Fitting an antibody to a MIP18 family-like domain

This site on a MIP18 family-like domain-containing protein poses a mixed chemical problem. Its helices and loops present greasy side chains, charges of both signs and exposed backbone, and a binder has to make up for the water it displaces from each polar group. All structures and binding effects described here are computed predictions, and none has been measured.

Target sequence: MVTEEKIRAALKECYDPEIPVNIVDLGLIYDIRIDGDNVEVDMTLTAPGCPMHVPMSEDARQKIEAIDGVKSAKVNVVWDPPWSPERLSSDAKKALGFGA

Starting antibody Fv: VH: QVQLVQSGAEVKKPGASVKVSCKASGYDFKNYYTNWVRQAPGQGLEWMGWIKPYFDYADYAQKVQGRVTMTADTSTSTAYMDLRSLRSDDTAVYYCARGNSIQELLGMDVWGQGTTVTVSS VL: DIVMTQTPLSLSVTPGQPASISCKSSQSLLYRNGINYLYWYLQKPGQPPQLLIYEASNRASGVPDRFSGSGSGTDFTLKISRVEAEDVGIYYCMQMLSNPFTFGQGTKVEIK

This is the structural model for those sequences.
């Protein structure tokens, strides 16, 4: 059964090309929508205009489609609201040296 | 070689502002955090905040929040600390220090020589 | 704020003898990633501070192996196996777990 938990686990295998933190802990995943076996994800990047959004979104899409029971995945890159360091998980904040 | 060079000593009156510069060389300035730490005469060390140029983001100690602005100019590899509404208890040596990078959490491993700021009426 | 308490505040050591400095934090510095956000610095007379130990137990580059850090959670120790004249100064522990990052009061190490 396709679940949000399984999708987040797959997305934790995806990393930012410059920051050694996975895209879930960076707070780049804005929404996950599951319709049966079809998955749609909205994600952003830490910097607007970064050319890496295409390789990053394609990596995320492939990781989700590799989950047993997923027929299709779509990953949308969105820019609103803009990402901010407040979105970092507690683990990412510690890894990157952010205070509270 | 990795180096931080600070601007010269300052003498100020209460209520004035001071802006201390910290010129970095020998490393990828944008990818490292720059801390500001002060030391009042005969006292210990007090962390004031840091600037994270990669994220264009600064984080300040609550005690100085509202009076301090920390900025970085990546084109000149220079960090700045602007402390306003100076009081006599702001008299201290102010250090900049290279801190954590976005890749490694090594703490404050390279320090500038210090800038003495004296606030007297 | 996390309070860092060092003991002793002053040490007078015969050259070649060991020294030990304790640092206690008011909150655990061990995060669930397995890292203790505890750092040791030495400030030699007339100099800026210099990093000795990061993450409780790792020596910074160029730091002699006579310096070692240990401990976890709230209790940490810096040991100098054989104190040398160049080790004179004030030793500080510091936490980088939570803003504001805070230092201990310092331990002054002198040679007898």
């Amino acid at each position: 059964m396709v679940t949000e938990e399984k999708i987040r686990a797959a997305l934790k295998e995806c990393y930012d090309p410059e920051i050694p933190v996975n895209i879930v802990d960076l707070g780049l995943i804005y929404d996950i929508r599951i319709d049966g076996d079809n998955v749609e994800v909205d994600m952003t990047l830490t910097a607007p205009g970064c050319p890496m959004h295409v390789p990053m979104s394609e990596d995320a899409r492939q990781k989700i489609e590799a989950i047993d029971g997923v027929k299709s995945a779509k990953v949308n890159v969105v820019w609103d609201p803009p990402w901010s360091p407040e979105r970092l998980s507690s683990d990412a904040k510690k890894a990157l040296g952010f205070g509270a | 070689q990795v180096q931080l060079v600070q601007s010269g000593a300052e003498v100020k009156k209460p209520g004035a502002s001071v802006k201390v510069s910290c010129k970095a060389s020998g490393y990828d300035f944008k990818n490292y955090y720059t801390n500001w730490v002060r030391q009042a005469p005969g006292q210990g060390l007090e962390w004031m905040g840091w600037i994270k140029p990669y994220f264009d983001y600064a984080d300040y100690a609550q005690k100085v929040q509202g009076r301090v602005t920390m900025t970085a100019d990546t084109s000149t590899s220079t960090a700045y600390m602007d402390l306003r509404s100076l009081r006599s208890d702001d008299t201290a040596v102010y250090y900049c220090a290279r801190g954590n990078s976005i890749q490694e959490l090594l703490g404050m491993d390279v320090w500038g020589q210090g800038t003495t700021v004296t606030v007297s009426s | 704020d996390i309070v860092m308490t060092q003991t002793p505040l002053s040490l007078s050591v015969t050259p070649g003898q060991p020294a030990s400095i304790s640092c206690k934090s008011s909150q655990s510095l061990l995060y669930r990633n397995g890292i203790n956000y505890l750092y040791w610095y030495l400030q030699k007379p007339g100099q800026p501070p210099q990093l000795l130990i990061y993450e409780a137990s790792n020596r910074a580059s160029g730091v002699p192996d006579r310096f070692s850090g240990s401990g976890s959670g709230t209790d940490f120790t810096l040991k100098i196996s054989r104190v040398e004249a160049e080790d004179v100064g004030i030793y500080y522990c510091m936490q980088m777990l939570s803003n504001p990052f805070t230092f201990g009061q310092g331990t002054k190490v002198e040679i007898k």

Binder residues are marked VH or VL, and unmarked residues belong to the target. Numbering is sequential along each chain and follows no antibody scheme. Each round mutates the best design so far, called the reference.

Round 1. Problem: VH Phe55 in CDR-H2 rests against target Ile19, Trp83 and Phe98, while VL Tyr37 in CDR-L1 touches Lys94 and hydrogen-bonds to its backbone. Does VH Phe55Trp/VL Tyr37Asp improve binding? Solution: No, a large regression is predicted. Neither new side chain can be placed reliably. The bulkier VH ring or the lost VL tyrosine could be responsible.

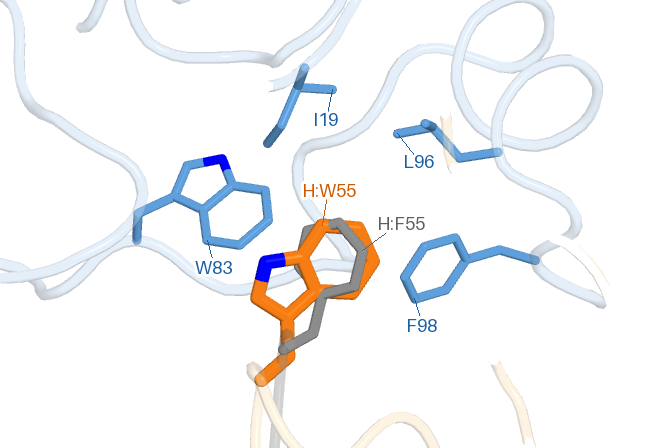
VH Phe55Trp overlaid on the reference pose, with the old side chain gray, the new one orange, and target Ile19, Trp83, Leu96 and Phe98 blue. Here and below, any dashes link polar atoms that lie close in one sampled model; some don't hold up in repeat predictions, and the text doesn't count them.

Round 2. Problem: VH Leu105 in CDR-H3 lies against the helical residues Ala95 and Leu96. Is VH Leu105Trp affinity-enhancing, affinity-reducing or affinity-neutral? Solution: Strongly affinity-reducing, by prediction. The pose is uncertain, but a rigid indole may be too large to sit against this helix.

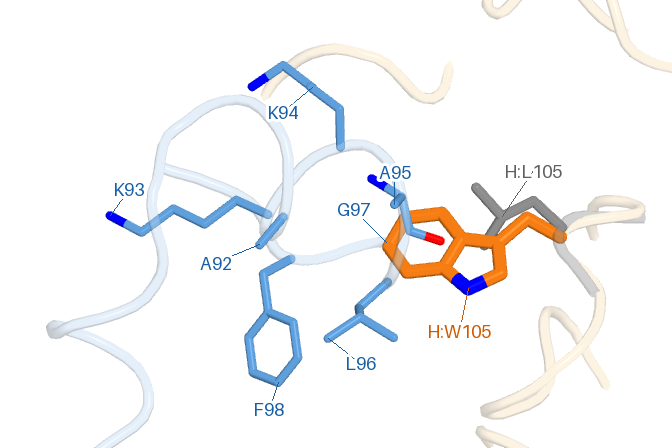
VH Leu105Trp overlaid on the reference pose, with target Ala92 through Phe98.

Round 3. Problem: VH Ile102 in CDR-H3 only grazes Glu18, Pro20 and Leu96. Could VH Ile102Tyr give a tighter hold? Solution: No, the modelled hold is looser. The tyrosine has no dependable placement, so contacts cannot explain the loss. Light contact need not mean there is room for a ring.

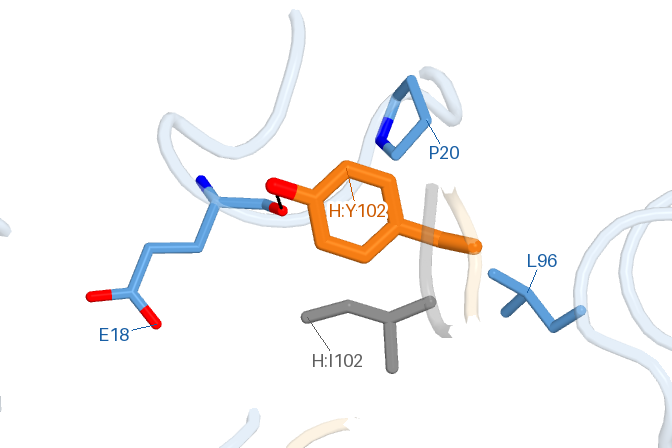
VH Ile102Tyr with target Glu18, Pro20 and Leu96.

Round 4. Problem: VH Tyr33 in CDR-H1 touches Leu96 and VL Tyr37 touches Lys94, each hydrogen-bonding to its partner's backbone. Does VH Tyr33His/VL Tyr37Phe impair binding? Solution: Yes, predicted binding is impaired. The new contacts are unresolved. Phenylalanine lacks the hydroxyl needed for the Lys94 bond, a plausible cost, though the histidine may also contribute.

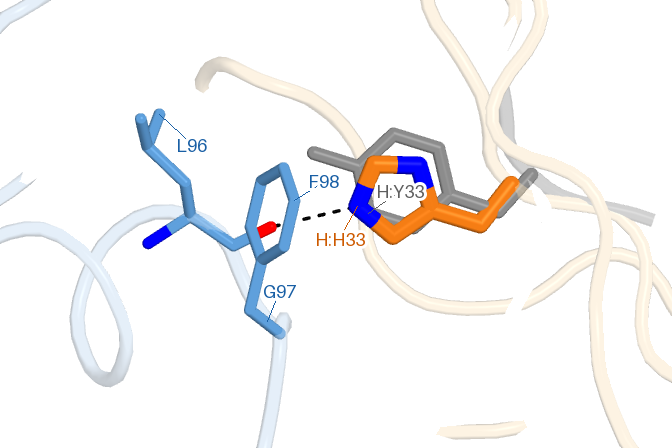
VH Tyr33His with target Leu96, Gly97 and Phe98.

Round 5. Problem: VL Leu97 in CDR-L3 leans on Lys94. Would VL Leu97Asp be preferred over the reference? Solution: Yes, it is predicted to bind better and becomes the reference. The aspartate forms a salt bridge with Lys94, while its backbone hydrogen-bonds to Lys94 and to the backbone of Ala100. Phe98 also trades contact with VH Tyr57 for VH Tyr33. Pairing the lysine's charge probably offers more than touching it with a hydrocarbon.

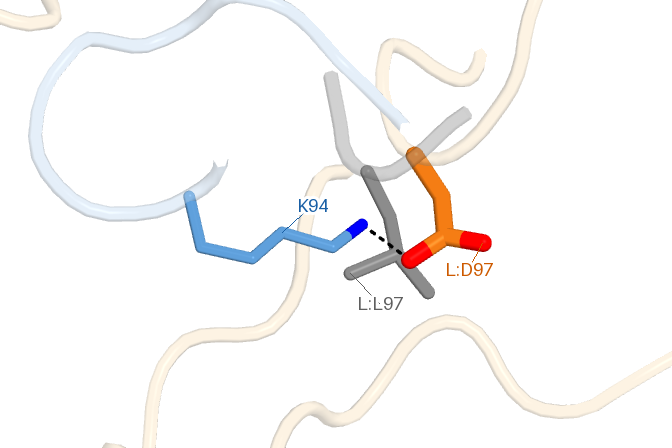
VL Leu97Asp with target Lys94.

Round 6. Problem: VH Phe55 now touches Pro85 as well as Ile19, Trp83 and Phe98, and VL Tyr37 still engages Lys94. Does VH Phe55Met/VL Tyr37Arg represent an improvement? Solution: No, computed binding is far worse. No reliable pose emerges. Methionine gives up a flat ring and arginine brings positive charge near a lysine, so either could hurt.

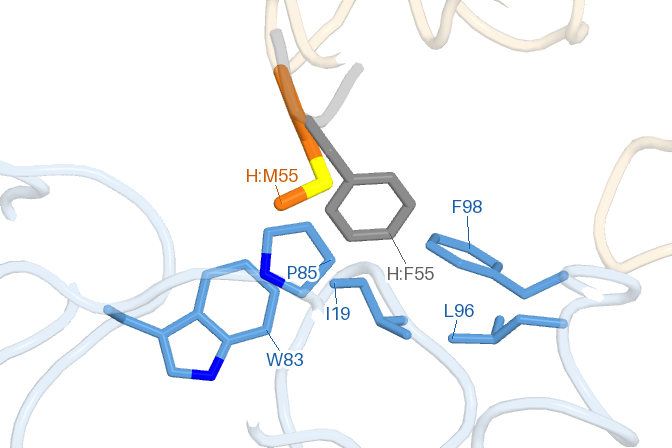
VH Phe55Met overlaid on the reference pose, with target Ile19, Trp83, Pro85, Leu96 and Phe98.

Round 7. Problem: VH Tyr57 in CDR-H2 covers Pro85 and hydrogen-bonds to Glu86, while VL Tyr37 bonds to the Lys94 backbone. How should the effect of VH Tyr57Leu/VL Tyr37Phe on affinity be categorised? Solution: As a large predicted reduction. The geometry is unclear, but each mutation removes a hydrogen-bonding hydroxyl, and both losses may matter.

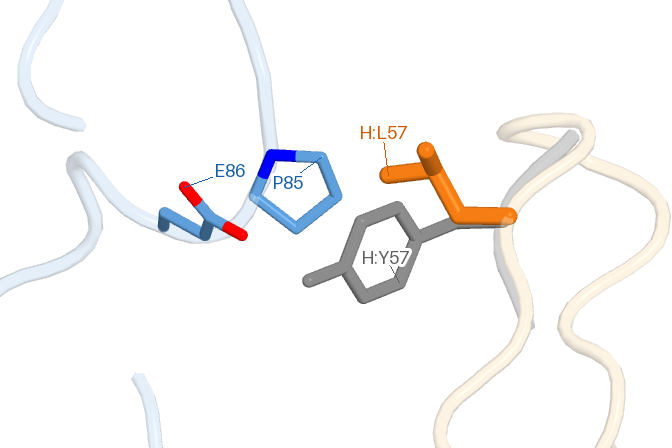
VH Tyr57Leu overlaid on the reference pose, with target Pro85 and Glu86.

Round 8. Problem: VH Tyr33 contacts Leu96 and Phe98 and bonds to the Leu96 backbone. Could VH Tyr33Leu tighten the hold? Solution: No, the predicted hold stays similar, and the reference stands. Leucine keeps only the Phe98 contact. VH Tyr57, VH Asn100 and VH Ile102 gain packing against Glu86, Gly97 and Pro20 respectively, while VH Tyr54 and VH Leu105 lose some. These shifts may cancel out.

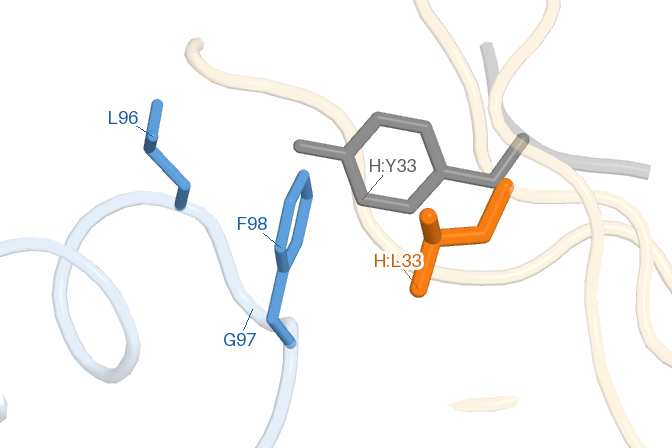
VH Tyr33Leu with target Leu96, Gly97 and Phe98.

Round 9. Problem: VL Tyr31 in CDR-L1 lies along Ser90, Asp91 and Lys94, hydrogen-bonding to both the side chain and backbone of Asp91. Does VL Tyr31Asn impair binding? Solution: Yes, severely, according to the prediction. Its position is uncertain, but asparagine is probably too short to span this stretch of helix.

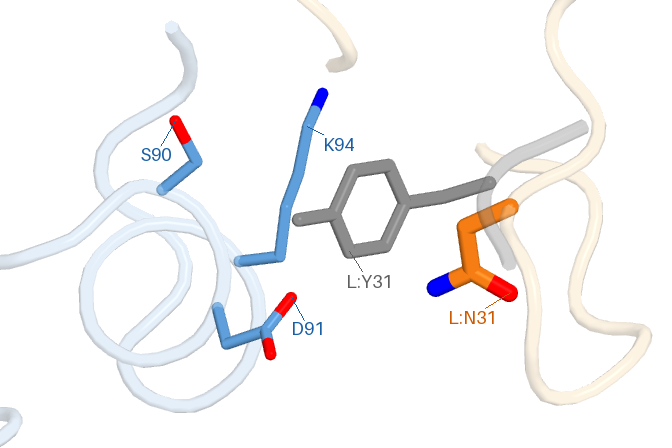
VL Tyr31Asn overlaid on the reference pose, with target Ser90, Asp91 and Lys94.

Round 10. Problem: VH Phe55 sits among Ile19, Trp83, Pro85 and Phe98. Would VH Phe55Tyr be preferred? Solution: No, the reference is expected to bind far better. There is no trustworthy pose, but the only addition is a hydroxyl, which suggests this greasy patch lacks the space or a polar partner for it.

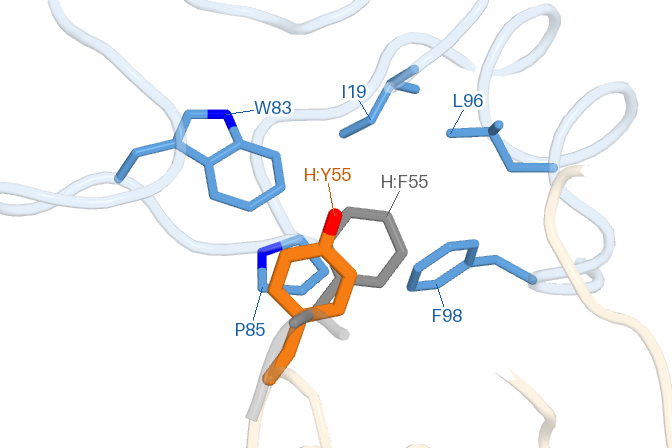
VH Phe55Tyr with target Ile19, Trp83, Pro85, Leu96 and Phe98.

Round 11. Problem: VH Tyr33 engages Leu96 and Phe98, and VL Met96 in CDR-L3 just brushes Gly99. Does VH Tyr33Ile/VL Met96Ser improve binding? Solution: No, modelled binding is about the same, so neither mutation is kept. Isoleucine touches Phe98, while serine contacts Gly99 and Ala100 and bonds to the Gly99 backbone. The gains elsewhere seen in round 8 recur, perhaps offset as VH Tyr54 loses packing with Glu18 and VH Leu105 with Ala95 and Leu96.

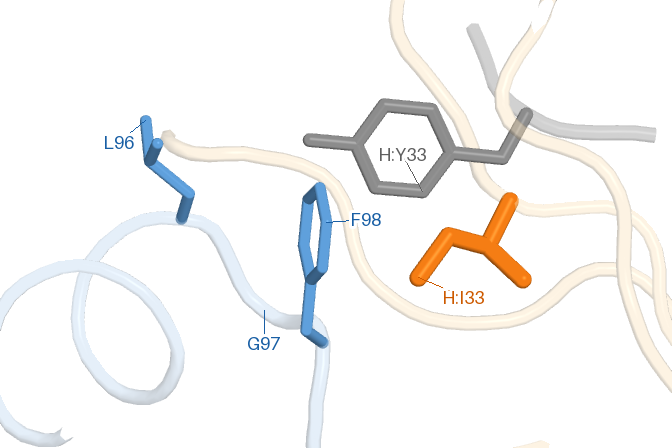
VH Tyr33Ile with target Leu96, Gly97 and Phe98.

Round 12. Problem: VH Asn31 in CDR-H1 makes no lasting contact with the target. Does VH Asn31Lys enhance affinity, reduce it or leave it unchanged? Solution: It enhances predicted affinity and is carried forward. The lysine forms a salt bridge with Glu18, and its reach and charge likely explain the gain. Other contacts shift too: VH Ile102 meets Ile19, VL Tyr31 bonds to the Ser90 backbone, and VH Phe55 leaves Pro85.

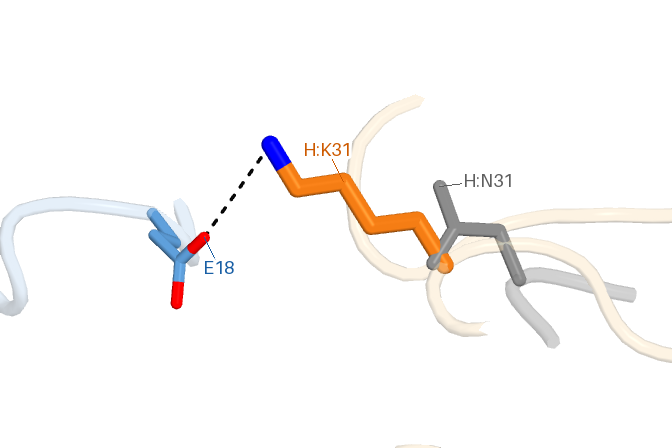
VH Asn31Lys with target Glu18.

Round 13. Problem: VL Tyr31 now touches Asp91 and Lys94, with hydrogen bonds to Asp91 and the Ser90 backbone. Could VL Tyr31Trp grip more tightly? Solution: No, the computed hold is similar, and tyrosine stays. Tryptophan lies against Ser90 and Lys94 and still bonds to Asp91. A large ring with a hydrogen-bond donor seems sufficient here.

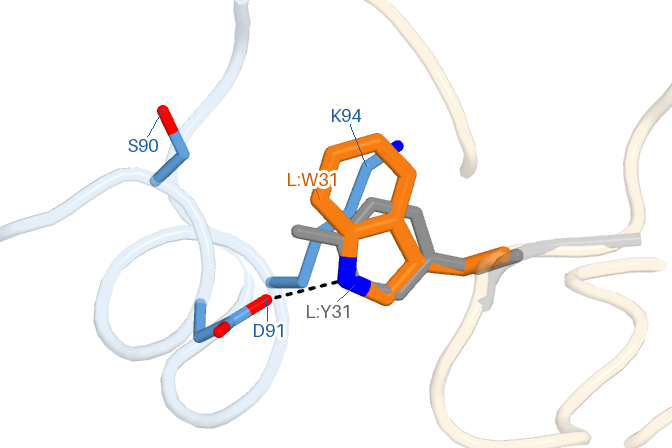
VL Tyr31Trp with target Ser90, Asp91 and Lys94.

Round 14. Problem: VH Phe55 contacts Ile19, Trp83 and Phe98, while VL Tyr31 bonds to Ser90 and Asp91. Does VH Phe55Tyr/VL Tyr31Phe impair binding? Solution: Yes, predicted binding falls sharply. Neither ring is placed with confidence. The VH mutation was very costly alone in round 10, so this says little about losing the VL hydroxyl.

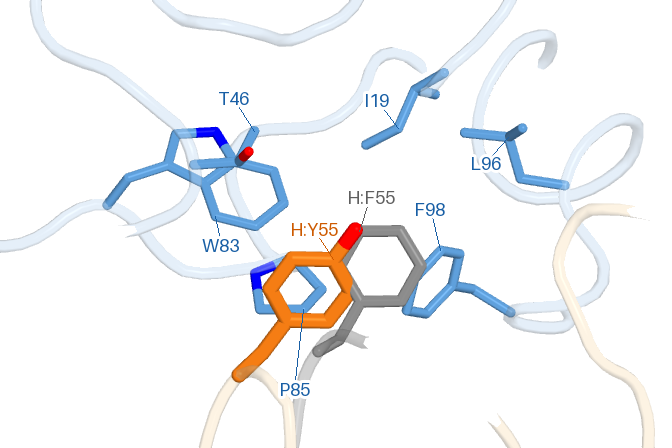
VH Phe55Tyr with target Ile19, Thr46, Trp83, Pro85, Leu96 and Phe98.

Round 15. Problem: VH Trp50 in CDR-H2 rests on Gly97. Would VH Trp50Tyr be preferred over the reference? Solution: No, neither is predicted to bind better, and tryptophan remains. Tyrosine hydrogen-bonds to the Phe98 backbone, and VH Lys52 gains a bond to the Leu96 backbone. These may compensate for the lost packing.

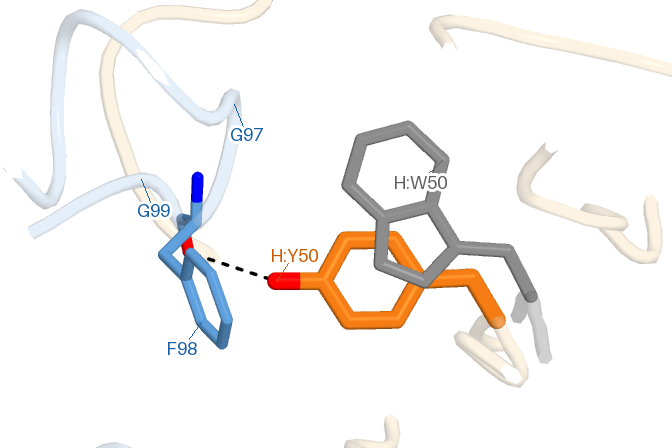
VH Trp50Tyr with target Gly97, Phe98 and Gly99.

Round 16. Problem: VH Tyr33 touches Leu96 and bonds to its backbone, while VL Met96 now has no steady partner. Does VH Tyr33Gln/VL Met96Asp represent an improvement? Solution: Yes, predicted binding improves, and this becomes the reference. Glutamine only skims Leu96 and Gly97, and aspartate skims Gly99, which hardly explains the gain. The benefit may be indirect: VH Trp50 moves from Gly97 to Phe98, VH Lys52 bonds to the Leu96 backbone and VH Phe55 regains Pro85, although VL Tyr31 loses its Ser90 bond. Neither mutation can be credited alone.

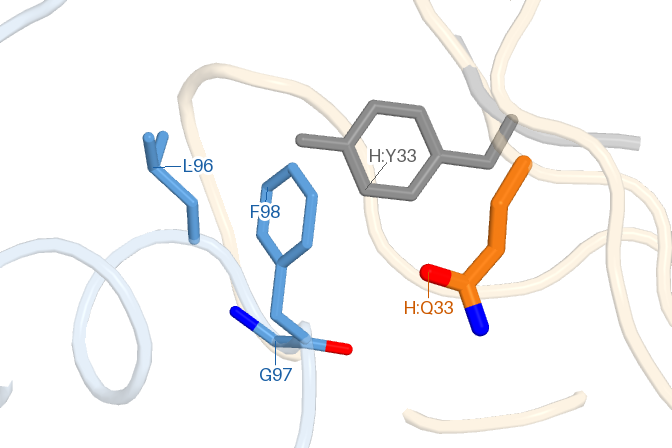
VH Tyr33Gln with target Leu96, Gly97 and Phe98.

The best design overall carries VH Asn31Lys/Tyr33Gln and VL Met96Asp/Leu97Asp. It is predicted to bind far better than the start, and its interface is modelled with confidence.

Final sequence: VH: QVQLVQSGAEVKKPGASVKVSCKASGYDFKKYQTNWVRQAPGQGLEWMGWIKPYFDYADYAQKVQGRVTMTADTSTSTAYMDLRSLRSDDTAVYYCARGNSIQELLGMDVWGQGTTVTVSS VL: DIVMTQTPLSLSVTPGQPASISCKSSQSLLYRNGINYLYWYLQKPGQPPQLLIYEASNRASGVPDRFSGSGSGTDFTLKISRVEAEDVGIYYCMQDDSNPFTFGQGTKVEIK

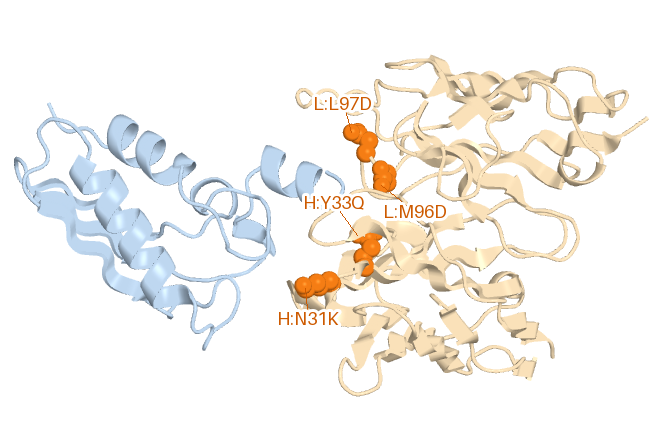
The final complex, with the target pale blue, the binder pale orange and the side chains that differ from the start as orange spheres.

For this target, the predictions favor a hydrophobic contact patch supported by matched charges. They prefer phenylalanine at VH 55 against Ile19, Trp83, Pro85 and Phe98, and leucine over tryptophan at VH 105 against Ala95 and Leu96. VH Trp50, VH Lys52 and VH Tyr57 also gather around Phe98. The charge pairs are VH Lys31 with Glu18, VL Asp97 with Lys94, and the untested VL Arg32 with Asp91. VH Tyr54 and VH Gln103 add hydrogen bonds to Glu18.

Along the target helix, the predictions favor an aromatic hydrogen-bond donor at VL 31. Keeping VL Tyr37 also looks prudent, since every variant replacing it fares worse, though always alongside another mutation. VH 33 is more forgiving, with glutamine favored in combination with VL Asp96, and VH 50 accepts tyrosine or tryptophan. The changes to avoid are a hydroxyl on the VH 55 ring, bulky aromatics at VH 102 or VH 105, and a short side chain at VL 31.